# Reshaping a minibinder for an S1 motif domain-containing protein

The starting design was an 88-residue minibinder that laid two helices across the strands of its target, an S1 motif domain-containing protein. All structures and binding effects described here were predicted by computer, and none was measured in a lab.

Target sequence: MTKANFVFLNADDKSIQMYFEVEKEIVEVKWGNPDYIADHLAQFGVKNADELSDKLTKLGAVEIYEFSRKTKEGKQISGWSVDKPFPEASKPEKGIIAGKIVEVVTNDFKVAVLVELKDKSVFTVVRGFSVYDPKNKKMYPMAHKRKALLAAFNIKDFSELKKGDDITFIRQQAGENYYYVPELG

Starting binder: SDLEQRLVDFMNEFAKFLNKNGISSEDIQHIFLKYIMTGNSEEFFKQFDKKYKEYKELLEKKNPSKVKDLEKLKKEFEKLKKEIRKSQ

Predicted starting complex, target first:
């Protein structure tokens, strides 16, 4: 998988072509089968190409996947996809974390959510809402970042996240780093 | 920070390893949670080393062939520990 910045898309009644920047090069992700376009749009939670463009712009950096496969005739083809390689070999282990909340703790700088996954492992998600001042070596809480994170969780306070609640996180990349964001229900 | 996220990723990998081998990961993630909230890295290192010894004894009984994998994870942790100490 590769982090890529969305640039723009083109669409007609047969296809949607999305263009991403990867390491200063433009790559194309094409949904070229009209039978599946509605399904692709629905998986992104959008109704049409305009909403898809708006959503991709809002996400910024998007994970895209290079693929290579052989046709029944043995011809090698390759390209880029916004979907993880399907089917059995594809694992969303880095992209989706879903389970039940074990504990939620917060302070002035961050929130941590412990999630029990289906395999019974306990997964830790940490999100920060602070800025570091390197000259004074001091962390400062950032109310605007905290408010934005609460909006991303669709809650008014972290106390609304209760032990035993179902929760899902989606992995996102920002530059060279990644983080987990809640998936709105 | 990048270093904090690398430590989070390590702890999640470590937790998954434990569960694959029939060892609960809840305790070590709670210990990590205290570090995340307090910033007390030396207490975290102490408690991690204590739990690591317990996990190694359990693994030697349950799946001795996996002990080398656990030791490899410990080495990764020691590298992260050194980086965290340097950043302080």

Residues numbered above 88 in this account belong to the target, and the rest to the binder. On helix 1, E4 formed a salt bridge with K110, V8 rested on V126, and N12 and N19 hydrogen-bonded to the target's backbone. On helix 2, S25 and Q29 also bonded to backbone, while L33, I36 and M37 covered a patch including V105, A112, L114 and V126.

Each design was made from the best one so far, called the reference, and compared with it.

## The middle of helix 1 and the face of helix 2

The first design, N12W/M37L, was predicted to be very damaging. N12 had leaned on F123 and hydrogen-bonded to the backbone of T124, while M37 had stretched across V105, T106 and K110 to A112. The variant could not be placed reliably on the target. A bulky tryptophan may not fit where a small amide meets backbone, although the branched leucine could share the blame.

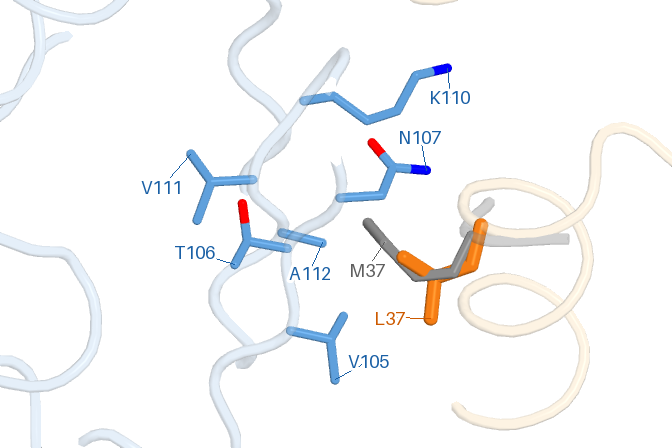
M37L beside target V105, T106, N107 and K110 to A112, with the old side chain gray, the new one orange and target residues blue. Throughout, dashed lines are the polar contacts of just the one model drawn; the description keeps to bonds found in a majority of the models.

N12M/F32L also scored far below the reference, with no dependable binding arrangement. Methionine is flexible but cannot reproduce asparagine's hydrogen bonding, and leucine removed the ring that had lain against T124. Either loss could have mattered.

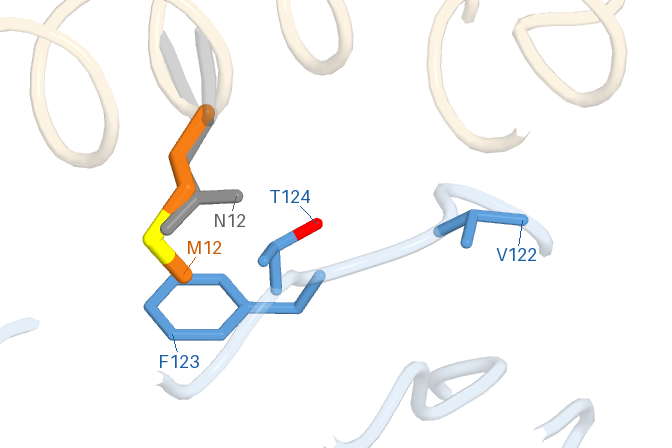
N12M, overlaid on the reference pose, near target V122, F123 and T124.

The calculation strongly disfavored H30W/L33Y. H30 had hydrogen-bonded to E103, and L33 had nestled among E103, V105, A112 and L114. No convincing complex emerged, perhaps because the larger aromatic side chains crowded this shared surface.

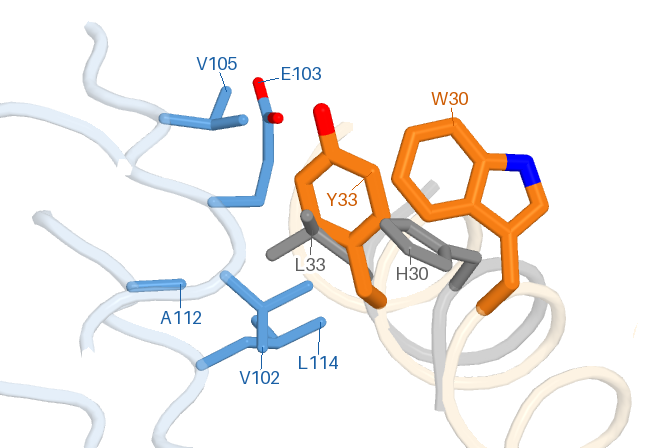
H30W and L33Y with target E103, V105, A112 and L114.

R6K/S25T was predicted to be tolerated, scoring about level with the reference, which stayed in place. Position 6 made no lasting contact either way. T25 lost serine's hydrogen bond to the V122 backbone, while N19 switched its own bond from K120 to V122, possibly compensating.

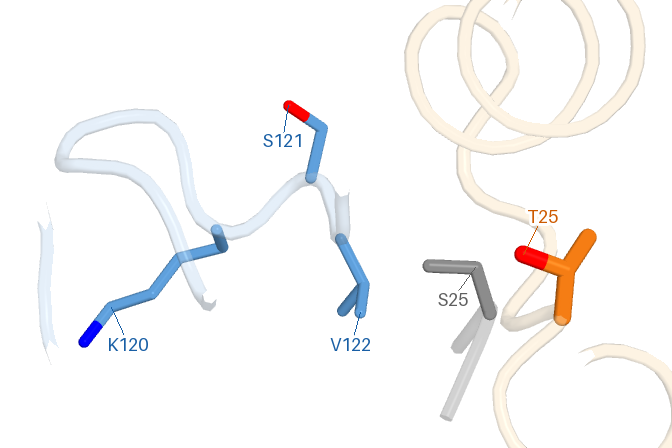
S25T near target K120, S121 and V122.

## Along helix 1 and its neighbors

D2L/E4R was expected to hurt binding. L2 gained packing against N177 and R4 against V126, but the salt bridge to K110 gave way to neighboring positive charges. The binder shifted, losing hydrogen bonds from N19 and S25. Charge repulsion is a plausible cause, though it was not tested alone.

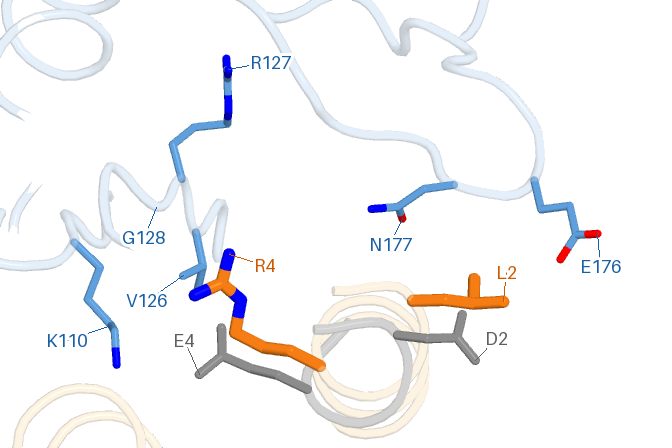
D2L and E4R with target K110, V126 and N177.

D2Q/A15T scored below the reference. Position 2 only grazed N177, and position 15 only grazed V122, both before and after. S25 lost its backbone hydrogen bond, but that loss had been tolerated earlier, so the contacts offer no clear explanation.

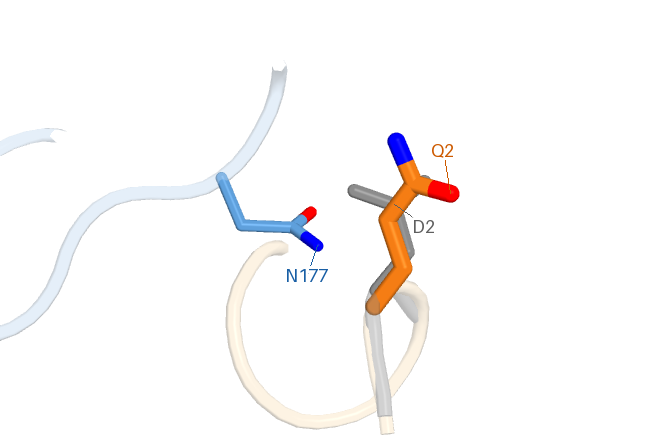
D2Q next to target N177.

N12I/Q29H was predicted to bind much worse. The original amides had hydrogen-bonded to the same target strand, N12 to the backbone of T124 and Q29 to that of V122. Isoleucine has no polar side-chain group and histidine has a different geometry, which may be why no trustworthy placement was found.

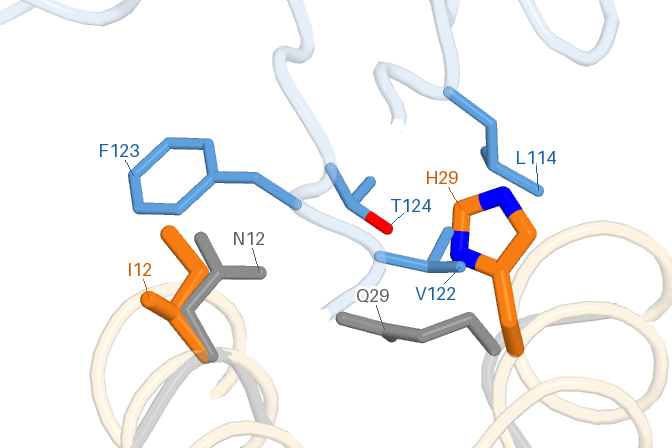
N12I and Q29H, overlaid on the reference pose, with target L114, V122, F123 and T124.

D9N/N19H was predicted to bind much better and became the new reference. D9 had made no persistent contact, whereas N9 hydrogen-bonded to N177 and the backbone of Y178, and lay against Y178. H19 traded the bond to the K120 backbone for one to the backbone of D119, in a loop, and settled against D119, K120 and S121. Nearby, D2 gained a backbone hydrogen bond to N177, and Q5 met Y179.

Unlike charged aspartate, asparagine can donate hydrogen bonds, and histidine offers a broader packing surface than the amide it replaced. Either mutation, or both, could explain the gain.

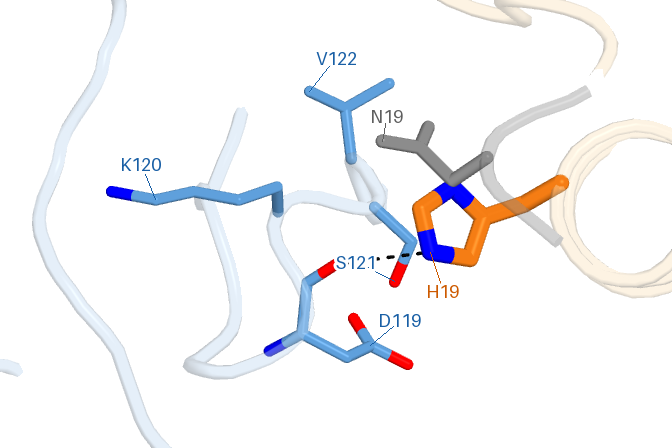
N19H with target D119, K120, S121 and V122.

## Around target N177 and Y178

Built on that reference, R6N/N9Y was strongly disfavored. N6 gained a hydrogen bond to N177, and Y9 still touched Y178, but the hydrogen bonds of N9 disappeared. So did the backbone bond from D2 to N177 and the bond from Q5 to the Y178 backbone. Aromatic packing seems a poor substitute for this polar network.

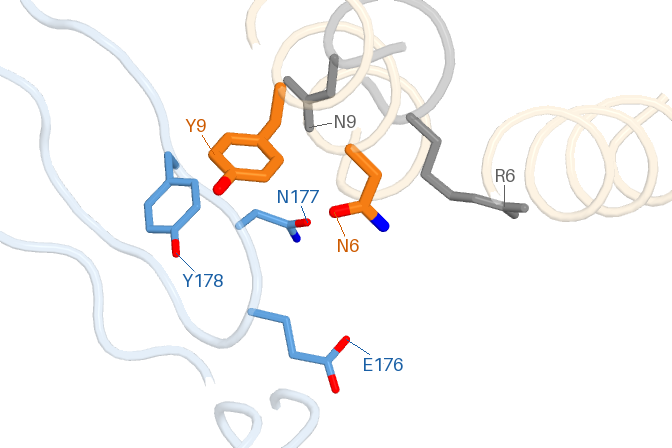
R6N and N9Y beside target E176, N177 and Y178.

N9I/N12R scored far below the reference. It removed the amides that bonded to the backbones of Y178 and T124, and the binder's position became uncertain. Arginine can donate hydrogen bonds too, but may be too long to stand in for N12.

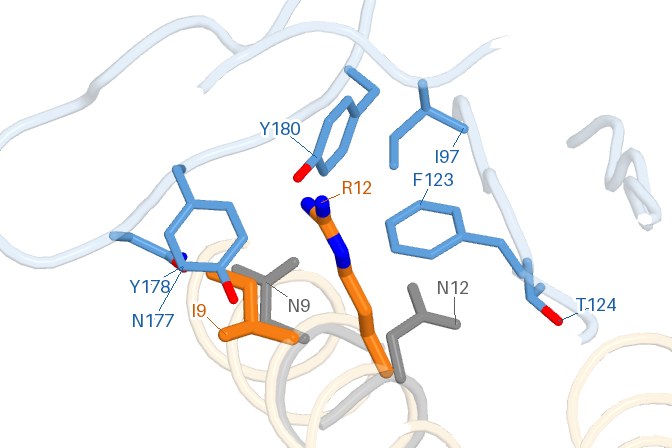
N9I and N12R, overlaid on the reference pose, with target F123, T124, N177 and Y178.

The prediction for R6V/E26D was weaker binding. Old and new residues alike merely brushed the target, position 6 at N177 and position 26 at V122, though D2 lost a hydrogen bond to N177. Valine and aspartate both suit helices less well than the residues they replaced, which might contribute.

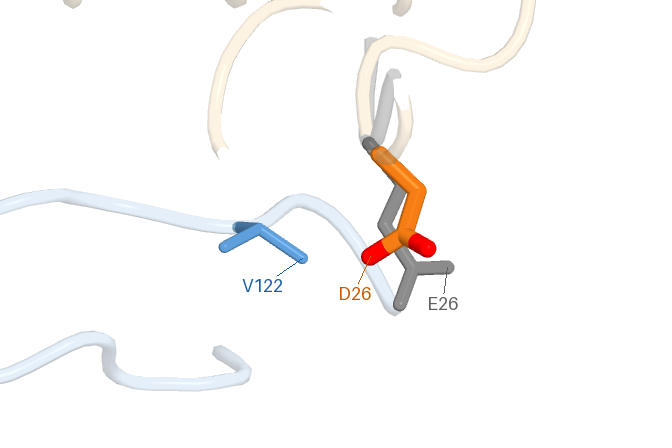
E26D near target V122.

N9I/N12S was expected to hurt badly, and yielded no reliable complex. Serine is small and polar but may be too short to reach the T124 backbone. Because N9I again removed the amide facing N177 and Y178, the cost of serine itself is unknown.

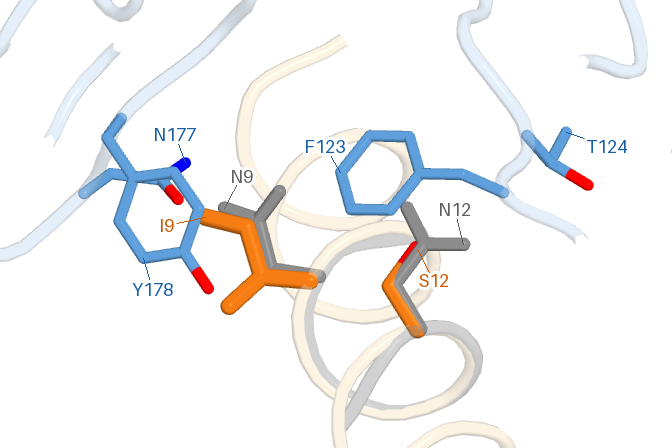
N9I and N12S, overlaid on the reference pose, with target F123, T124, N177 and Y178.

The calculation disfavored R6K/E13K. K6 skimmed N177 as arginine had, and K13 lost glutamate's faint touch on Y178. Such small contact changes do not explain the drop.

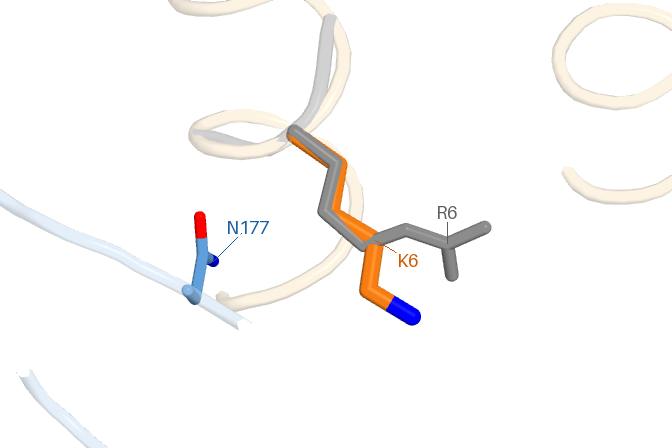
R6K beside target N177.

## Helix 2 and the surface from target E103 to A112

I36V/M37R was predicted to be tolerated but brought no clear gain, so it was not kept. V36 stayed against K110 and V126, adding contact with A112 and a backbone hydrogen bond to N107. R37 packed less widely than methionine but retained V105 and its own backbone bond to N107. Gains and losses may have balanced.

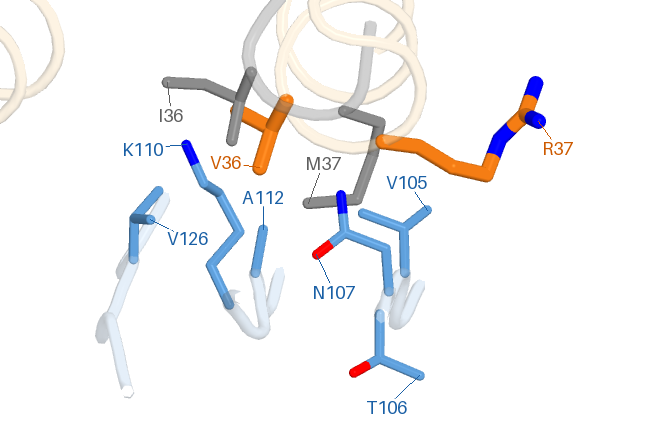
I36V and M37R with target V105, N107, K110, A112 and V126.

A15V/I36L was predicted to be advantageous and became the reference. V15, like alanine, hardly reached V122. L36 kept the packing against K110 and V126 and added a hydrogen bond from its backbone to K110. Leucine's different branching may have let the helix seat better, although a contribution from V15 cannot be excluded.

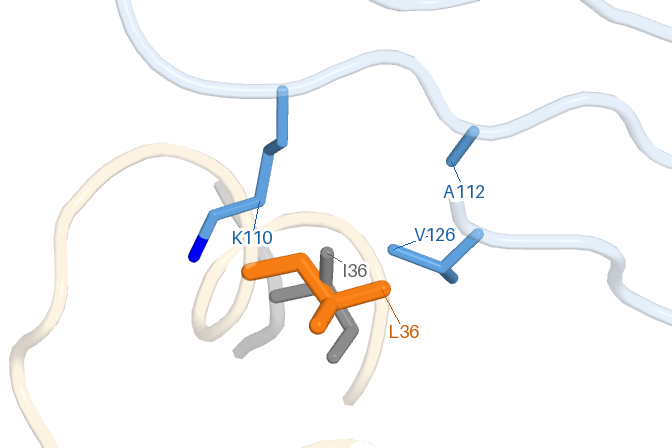
I36L with target K110, A112 and V126.

R6K/H30R scored about the same as this reference and was not carried forward. K6 remained at the fringe of N177. R30 formed a salt bridge with E103, which H30 by now scarcely touched. Such charge pairs often gain little because they compete with water, and that may apply here.

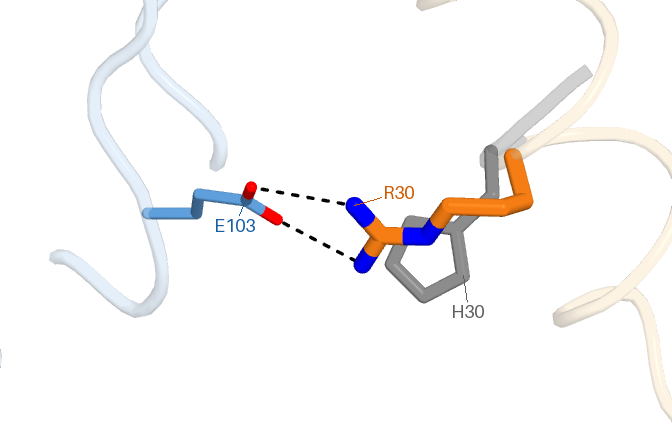
H30R facing target E103.

## What this target wants from a binder

The best design overall carried D9N/A15V/N19H/I36L. It was predicted to bind far better than the start, with a confidently modelled interface.

Final binder: SDLEQRLVNFMNEFVKFLHKNGISSEDIQHIFLKYLMTGNSEEFFKQFDKKYKEYKELLEKKNPSKVKDLEKLKKEFEKLKKEIRKSQ

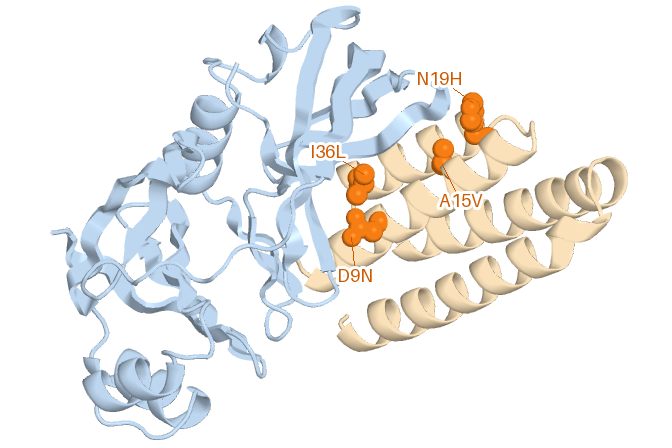
The final complex, with the target pale blue, the binder pale orange and the side chains changed by D9N/A15V/N19H/I36L as orange spheres.

The predictions favor polar side chains that meet the target's exposed backbone: asparagine at binder position 9 for Y178, asparagine at 12 for T124, histidine at 19 for D119 and glutamine at 29 for V122. D2 and Q5 extend this network around N177 and Y178. Alongside it, they favor an acidic residue at 4 opposite K110 and moderately sized nonpolar residues, with V8 and L36 on V126 and L33 on L114. Position 37 bonds to N107 through its backbone and appears to accept methionine or, alongside V36, arginine.

The calculations argue against large aromatics at 30 and 33 together, a positive charge at 4, and giving up the amides at 9 and 12. Every design that replaced N12 scored far lower. Since mutations always came in pairs, however, each preference at a single position remains an inference.